The target was the BFD domain protein (2Fe-2S)-binding domain protein from Dethiosulfovibrio.

Target sequence: MEDWKKAPQDTVVCESCNMTKRDVVKALASGAETVEDVIAAASGQSDRCDCKEDVQAIIDAYLPSIKSMKSGCCCKGDCC

Starting antibody Fv, with heavy (HC) and light (LC) chains each numbered sequentially: VH: QVQLQESGPGLVKPSQTLSLTCTVSAYSGEDFALDNWIRQHPGKGLEWIGYINVWGRTYYNPSLKSRVTISRDTSKNQFSLKLSSVTAADTAVYYCARQDLLDADISWGQGTTLTVSS VL: DIQMTQSPSSLSASVGDRVTITCRASQNINNLLAWYQQKPGKVPKPLIYSASSLQSGVPSRFSGSGSGTDFTLTISSLQPEDVATYFCHQLEFKSQTFGAGTKLELK

The predicted pose of the binder on its target:
Amino acid sequence: MEDWKKAPQDTVVCESCNMTKRDVVKALASGAETVEDVIAAASGQSDRCDCKEDVQAIIDAYLPSIKSMKSGCCCKGDCC
Amino acid sequence: QVQLQESGPGLVKPSQTLSLTCTVSAYSGEDFALDNWIRQHPGKGLEWIGYINVWGRTYYNPSLKSRVTISRDTSKNQFSLKLSSVTAADTAVYYCARQDLLDADISWGQGTTLTVSS
Amino acid sequence: DIQMTQSPSSLSASVGDRVTITCRASQNINNLLAWYQQKPGKVPKPLIYSASSLQSGVPSRFSGSGSGTDFTLTISSLQPEDVATYFCHQLEFKSQTFGAGTKLELK
């Protein structure tokens, strides 16, 4: 898929391990940063997933934004 | 599918602190979302107040940020707005809204009118 | 801080007309723009998300286009129930911004 940000959240990314866009982004939000870590967090069966290119594309689309949001101060938009 | 409901006092006196609570029902837990407060003055457009993200980070409208605190109680699926030192200029309909970051979908509460009057 | 310039501030059109409303962002916001319809006394109703994606249950006469800084909401054939105020909303940055609104009326 060329633009993962436009895809519905239930779009299947990997049928071989039954992984959706939601599963990938949720893993990123919880701290995963690599394809291996995403697959391990989302499916629990990293050896069976054959969708690493699509997972990487979602990481590229979302991880920078997730990191920016996580690094923000929790008080009034400034570090307290 | 996600439902939001605002609650608060309706009427507040000048110089007091406005306190509103939004209860998020039907869907909870591990959502990748922003929880927003937005207001609309009588006969005017929408003004974004701020949000709290899934990690508890808050971001505020610069024009309001010295008076605003947004917080979350995850055990109750609630998030709250406190706006200090209110004046008549803060009279508005206040909305809570949940912005889903996966598909940019946004769900609005029904709004609650807050009047600041002596 | 991102400024959203929405135009026109008001317009009148006849049933069946093609209506266009525009928003311009002061910086690149990619496709992170939403459109809302609001009738008096009602909550804003989402129409378009991600600049061009139609919200579920919204009639197909509504469409959104654009990316970057210039965005358009189009009503292909105006219906009487489309009389409302329309807002754009930028969601790219920490500080979100609404356009000032466009009041749409029938002639």
């Amino acid at each position: 898929m060329e633009d993962w940000k436009k895809a519905p959240q239930d779009t299947v990314v990997c049928e071989s391990c039954n992984m959706t866009k939601r599963d990938v982004v949720k893993a990123l939000a919880s701290g995963a940063e690599t394809v291996e870590d995403v697959i391990a967090a989302a499916s629990g069966q990293s050896d069976r997933c054959d969708c690493k290119e699509d997972v990487q594309a979602i990481i590229d689309a979302y991880l920078p934004s997730i990191k920016s949001m996580k690094s923000g101060c929790c008080c009034k938009g400034d570090c307290c | 599918q996600v439902q939001l409901q605002e609650s608060g006092p309706g009427l507040v006196k000048p110089s007091q602190t406005l306190s509103l609570t939004c209860t998020v029902s039907a869907y909870s837990g591990e959502d990748f979302a922003l929880d927003n407060w937005i207001r609309q003055h009588p006969g005017k457009g929408l003004e974004w107040i701020g949000y709290i993200n899934v990690w508890g980070r808050t971001y505020y409208n610069p024009s309001l940020k010295s008076r605003v605190t947004i917080s979350r109680d995850t055990s109750k699926n609630q998030f709250s707005l406190k706006l200090s030192s209110v004046t008549a200029a803060d009279t508005a309909v206040y909305y809570c809204a949940r912005q889903d970051l996966l598909d940019a979908d946004i769900s609005w509460g029904q709004g609650t009118t807050l009047t600041v009057s002596s | 801080d991102i400024q959203m310039t929405q135009s026109p501030s008001s317009l009148s059109a006849s049933v069946g007309d093609r209506v266009t409303i525009t928003c311009r962002a002061s910086q690149n916001i990619n496709n992170l723009l939403a459109w809302y319809q609001q009738k008096p006394g009602k909550v804003p109703k989402p129409l378009i998300y991600s600049a061009s994606s139609l919200q579920s249950g919204v009639p197909s006469r509504f469409s959104g286009s654009g990316s970057g800084t210039d965005f358009t909401l189009t009503i292909s054939s105006l219906q009487p129930e489309d009389v409302a105020t329309y807002f754009c909303h930028q969601l790219e940055f920490k500080s979100q911004t609404f356009g000032a609104g466009t009041k749409l009326e029938l002639k």

No experiment stands behind the structures or binding outcomes described here; all are predictions.

HC L34P with HC N53F yielded a variant predicted to grip the target less firmly than the template, meaning the best design so far, here the starting Fv. Proline removed a backbone NH in CDR-H1, and phenylalanine replaced a small amide in CDR-H2. Neither design docked convincingly, so no contact could explain the loss.

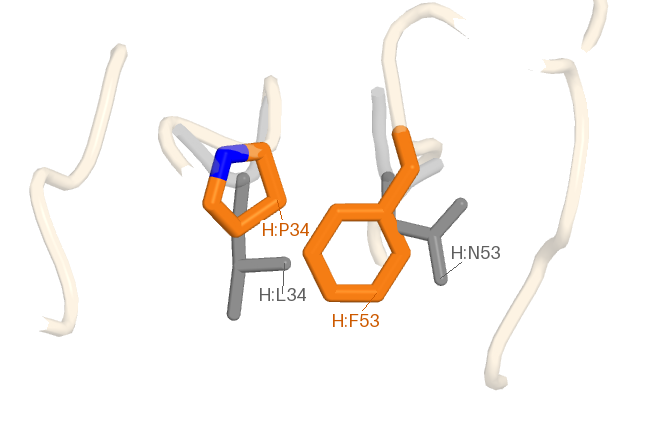
HC N53F and L34P, with the old binder laid onto the new pose, old side chains gray and new ones orange; target residues, blue in the close-ups, are too distant to appear here. In every panel, a dashed line is a polar contact in that particular model; a bond that most other predictions lack is treated as absent in the text.

The variant with HC F32G and LC S52I underperformed the template in the prediction. It gave up an aromatic ring in CDR-H1 and traded a hydroxyl for a branched hydrocarbon in CDR-L2. Its placement on the target was uncertain, and either change could have been responsible.

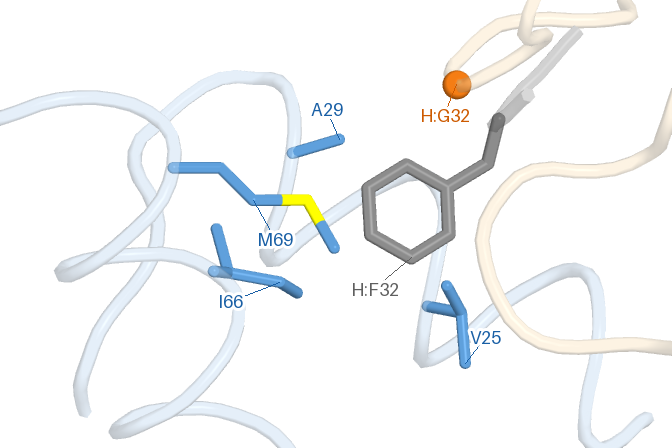
HC F32G with target V25, A29, I66 and M69.

HC Y59R with HC Y60R was predicted to roughly preserve affinity. Two positive charges replaced adjacent CDR-H2 tyrosines, a substantial shift in chemistry, but no reliable binding mode emerged and the template stayed.

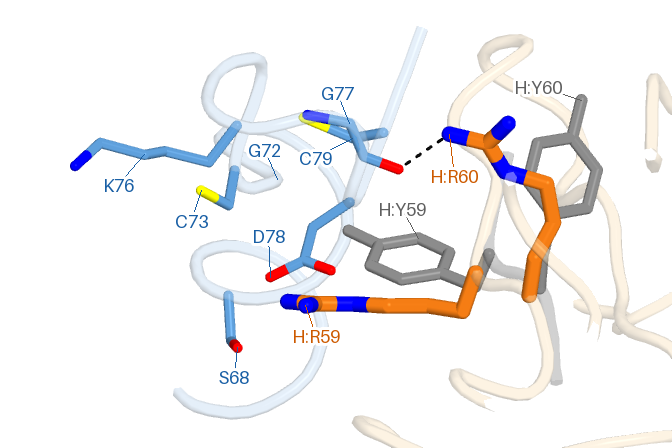
HC Y59R and Y60R with target S68, G72, C73 and K76 through C79.

For HC F32Y with HC L101N, the computed binding verdict was unfavorable. Both changes added polarity, a hydroxyl on the CDR-H1 ring and an amide in place of a CDR-H3 leucine. Such groups are costly to bury without partners, though the pose was too doubtful to show whether that had happened.

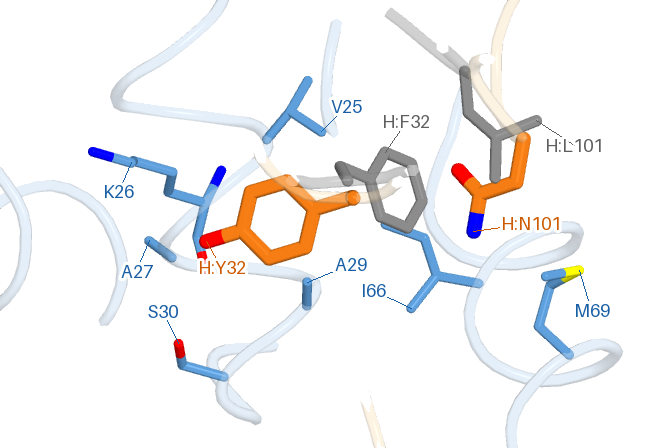
HC F32Y and L101N with target V25, K26, A29, I66 and M69.

Given HC T58V and HC Y60K, the variant was expected to bind about as well as the template. Once more CDR-H2 lost a tyrosine and gained a positive charge with little effect. The docking remained unresolved, and neither change was kept.

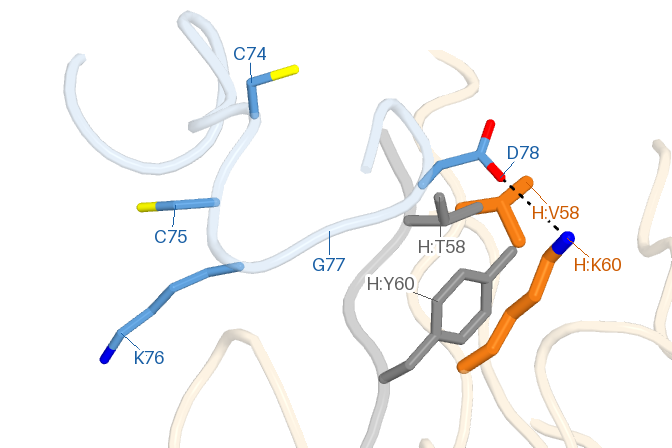
HC T58V and Y60K with target C74 through D78.

After HC R57Q and HC L102R, the modelled interface was plausibly less stable. The pair removed a positive charge from CDR-H2 and put one where CDR-H3 had a hydrophobic side chain. There were no trustworthy contacts to say which mattered.

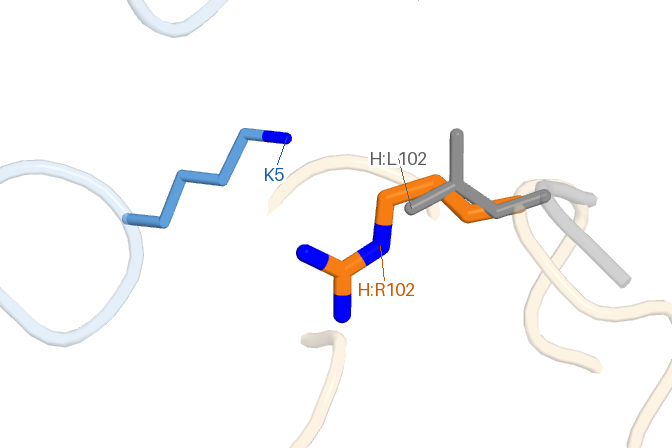
HC L102R with target K5, the old binder laid onto the new pose.

HC Y59H, D100E and L102A together gave a weaker predicted grip than the template. Histidine offered a smaller ring, glutamate lengthened an acid, and alanine cut away most of a leucine. This was another setback involving HC L102, although accompanying changes and an unsettled pose left the cause open.

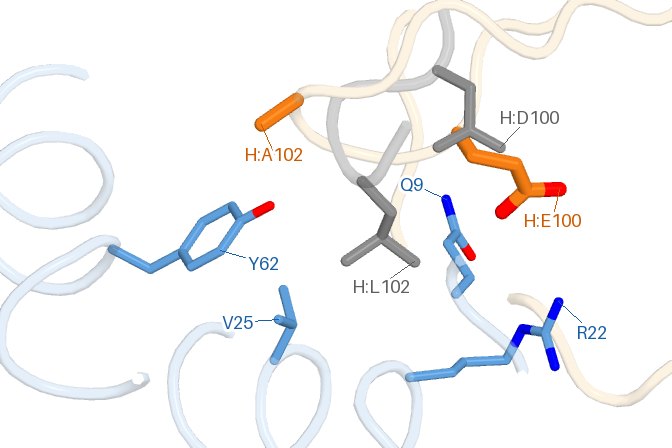
HC L102A and D100E with target Q9, R22, V25 and Y62.

The variant carrying HC Y27I, L101F and D103Y was predicted to bind less well than the template. CDR-H1 lost a ring, while CDR-H3 gained two and lost a negative charge. The combination produced no credible docking, and its members could not be judged separately.

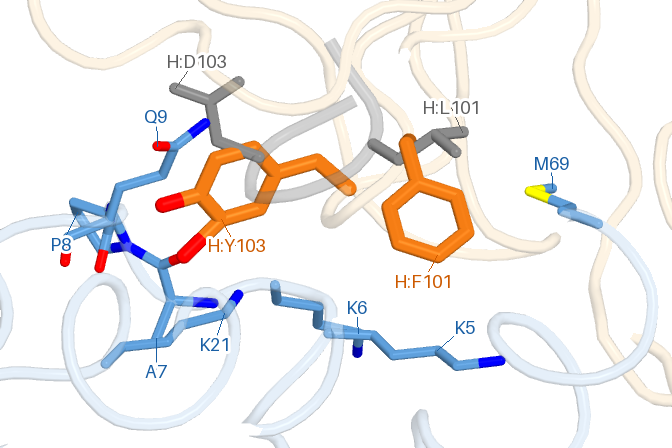
HC D103Y and L101F with target K5 through Q9, K21 and M69.

HC R57Y, HC Y60L and LC S52R were predicted to reduce affinity. CDR-H2 became less charged and more hydrophobic, and CDR-L2 acquired a long basic side chain. With the binding mode still undefined, the contacts offered no explanation.

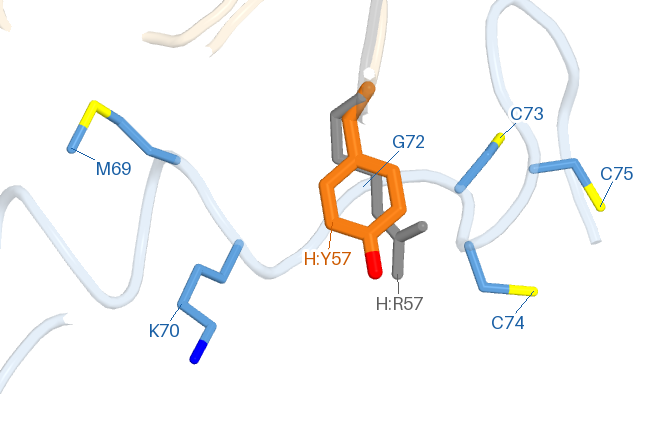
HC R57Y with target M69, K70 and G72 through C75.

For HC D100S with HC D103P, the predicted effect on binding was unfavorable. Two carboxylates left CDR-H3, and proline constrained its backbone. Either charge or loop shape might have mattered, but the model was too uncertain to distinguish them.

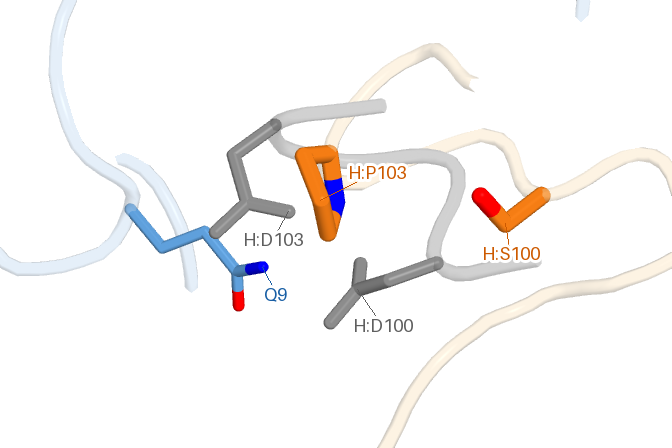
HC D103P and D100S with target Q9.

With HC T58V and HC D103Q, the variant was expected to roughly equal the template in binding. Glutamine kept hydrogen-bonding capacity at HC 103 without the charge, which suggested that the acid was dispensable in this poorly docked background. The template was retained.

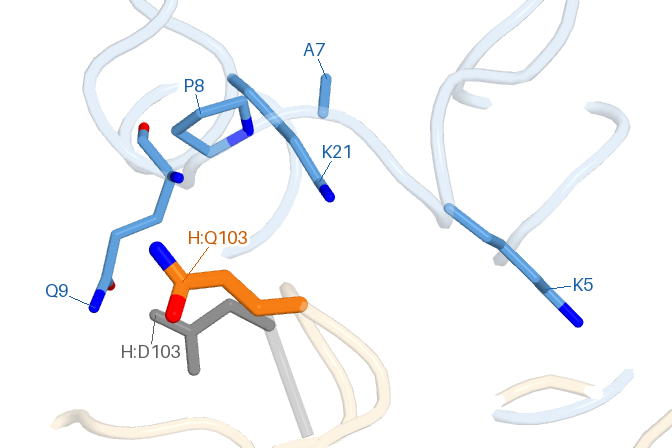
HC D103Q with target K5, A7, P8, Q9 and K21.

HC E30Q, R57Y and D103R left the predicted interface plausibly less stable. They neutralized a CDR-H1 acid, replaced the CDR-H2 arginine with a ring, and reversed a CDR-H3 charge. No dependable pose was available to apportion the loss.

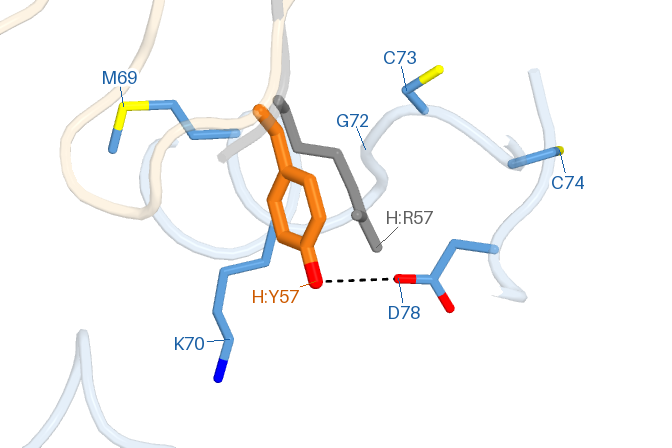
HC R57Y with target M69, K70, G72, C73, C74 and D78.

HC W55E, G56R and L102V yielded a variant modelled to hold the target less firmly than the template. Charged side chains replaced a large aromatic and a flexible glycine in CDR-H2, while the CDR-H3 leucine was shortened. Again the Fv found no clear seat, so the starting sequence remained the template.

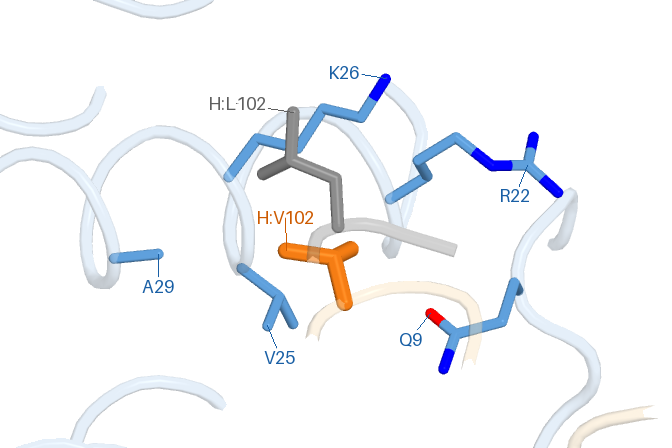
HC L102V with target Q9, R22, V25, K26 and A29, the old binder laid onto the new pose.

The variant with HC E30S, HC L101F and LC L32D was predicted to outbind the template by a wide margin. Where there had been no reliable pose, HC F101 in CDR-H3 now packed against I66 and M69 on a target helix. A phenyl ring suits such partners, offering a broad nonpolar face to a branched side chain and a pliable methionine. Neither HC S30 in CDR-H1 nor LC D32 in CDR-L1 touched the target consistently.

It was tempting to credit the ring, but HC L101F had already appeared in a losing variant alongside HC Y27I and D103Y. Those companions may have masked a benefit, or the new ones may have helped indirectly through loop shape or charge. All three changes went into the new template.

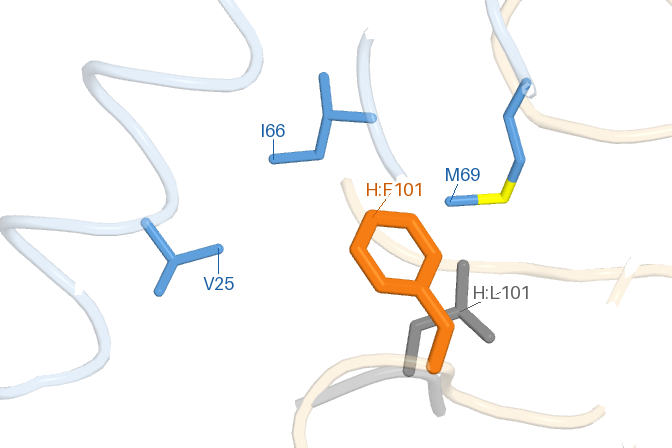
HC L101F with target V25, I66 and M69.

HC V54F with LC N31E was predicted to enhance affinity over that template. In CDR-H2, HC V54 had made no persistent contact, whereas the longer F54 reached target M69. In CDR-L1, LC N31 had only grazed target D3 and K6, and E31 held no steady contact. Elsewhere, HC R57 gained packing against target K70 and HC F101 against target S65, while HC L102 lost its packing on target Y62.

More nonpolar contact around target M69 seemed the likeliest explanation, although the two changes were not tested apart. Both were carried forward.

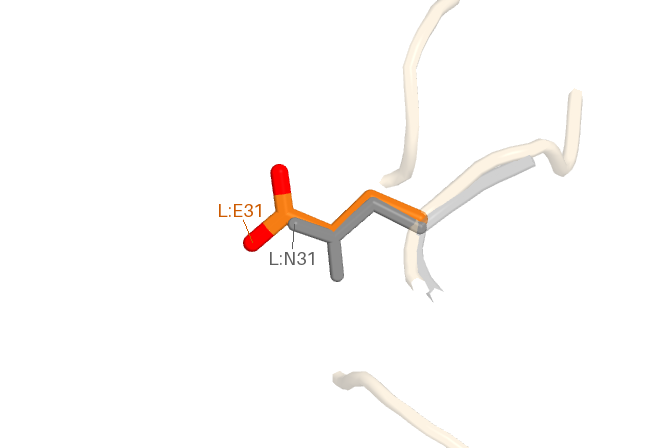
LC N31E, with the old binder laid onto the new pose and no target residue near enough to draw.

For HC G29Q with HC D100S, the computed binding verdict was about neutral. HC D100 in CDR-H3 had hydrogen-bonded to Q9 in a target loop, and serine lost that bond. Meanwhile Q29 in CDR-H1, replacing a glycine with no steady contact, formed its own hydrogen bond to target Q9. HC D31 also switched its salt bridge from target K26 to target R22.

These looked like even trades, with the target glutamine keeping a polar partner and the binder aspartate a basic one. Such compensation might explain why HC D100S was tolerated here but not alongside HC D103P. The template was unchanged.

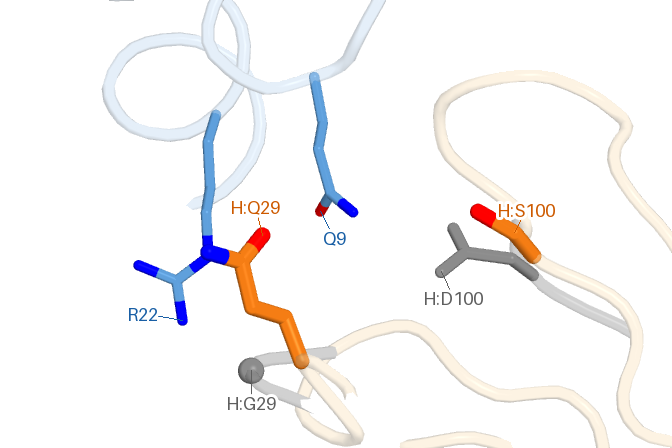
HC G29Q and D100S with target Q9 and R22.

Given HC W55F and LC S52D, the variant was expected to surpass the template in binding. HC F55 in CDR-H2 packed on the same target residues as the tryptophan had, A29, I66, M69 and K70, so the smaller ring apparently sufficed. In CDR-L2, the hydrogen bond from LC S52 to target K6 became a salt bridge from D52. An acid complements that lysine, and the earlier losses with isoleucine and arginine at LC 52 were consistent with this, though those variants had other changes and uncertain poses.

The surrounding contacts also shifted. HC N53 gained a hydrogen bond to the backbone of target M69, HC F54 added packing on target I66, and HC L102 recovered packing on target Y62 while losing a backbone hydrogen bond to it. Packing of HC R57 on target K70 and of LC F93 on target S65 disappeared. The gain could therefore have come from the salt bridge, a reseating of the rings, or both, and the pair entered the template.

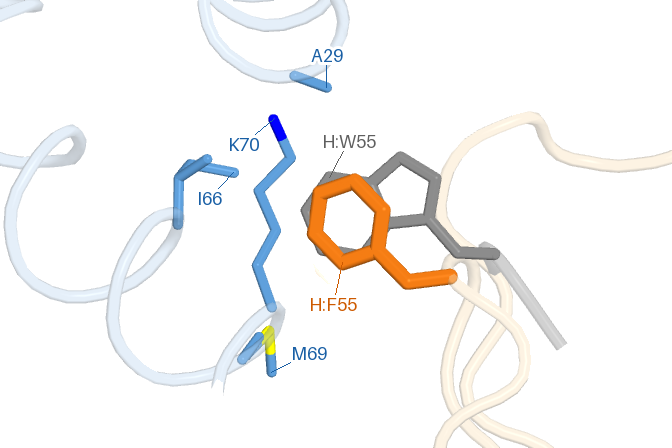
HC W55F with target A29, I66, M69 and K70.

After HC R57N and LC K94S, the modelled interface was plausibly as stable as before. HC R57 in CDR-H2 had hydrogen-bonded to the backbone of target K70 and G72 and packed on target C74. The shorter asparagine bonded instead to the backbone of target M69 and K70 and packed on target G72. In CDR-L3, serine lost the hydrogen bond from LC K94 to the backbone of target S68, but HC Y59 picked up a bond to that backbone, and HC N53 gained packing on target M69.

This stretch of target main chain seemed to accept different partners. Still, glutamine and tyrosine at HC 57 had appeared in losing combinations, so not every polar residue could be assumed to serve. Neither change was adopted.

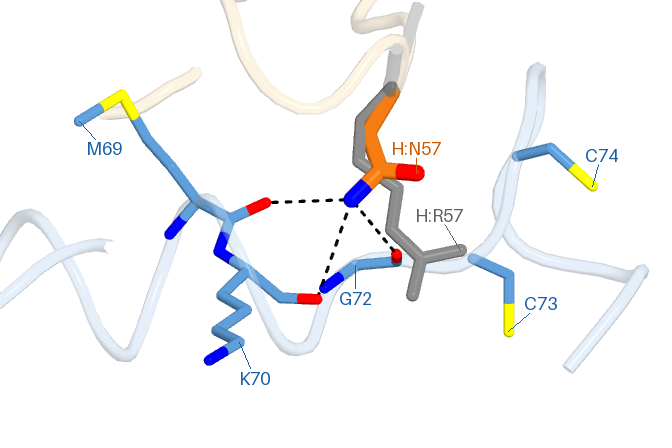
HC R57N with target M69, K70, G72, C73 and C74.

The best design overall combined HC E30S, V54F, W55F and L101F with LC N31E, L32D and S52D. It was predicted to bind far better than the starting Fv, with moderate confidence in its interface.

Final sequence: VH: QVQLQESGPGLVKPSQTLSLTCTVSAYSGSDFALDNWIRQHPGKGLEWIGYINFFGRTYYNPSLKSRVTISRDTSKNQFSLKLSSVTAADTAVYYCARQDFLDADISWGQGTTLTVSS VL: DIQMTQSPSSLSASVGDRVTITCRASQNINEDLAWYQQKPGKVPKPLIYSADSLQSGVPSRFSGSGSGTDFTLTISSLQPEDVATYFCHQLEFKSQTFGAGTKLELK

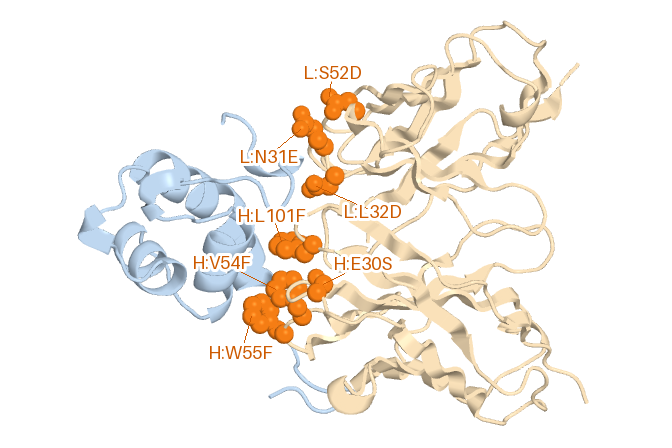
The final complex, with the target pale blue, the binder pale orange and side chains that differ from the start shown as orange spheres.

Taken together, the predictions favored aromatic packing on the helical target surface around I66 and M69. Phenylalanines at HC 54, 55 and 101 all met target M69, and between them also covered target A29, Y62, S65, I66 and K70. Beside them, HC F32 packed on target V25 and K26, while HC L102 lay against target Q9, K21, R22, V25 and Y62 and made a backbone hydrogen bond to target K21.

Around that core, the models favored acids facing target lysines, with HC D31 paired to K26 and LC D52 to K6, which LC S50 also contacted. Target Q9 took hydrogen bonds from HC D100 and D103. The target backbone from S68 to G72 suited hydrogen-bond donors, supplied by HC N53, HC R57 and LC K94, and framework HC V68 added a backbone bond to target K76. Several of these polar contacts could be exchanged with little predicted effect.

The predictions argued against replacing HC F32 or L102, putting charge into HC 55, or placing a hydrophobic or basic residue at LC 52, although each warning rested on combined changes in poorly docked variants. An acid near target D3 also deserved caution: LC E31 ended up close to that like charge, so its presence in the best design was no evidence that it helped.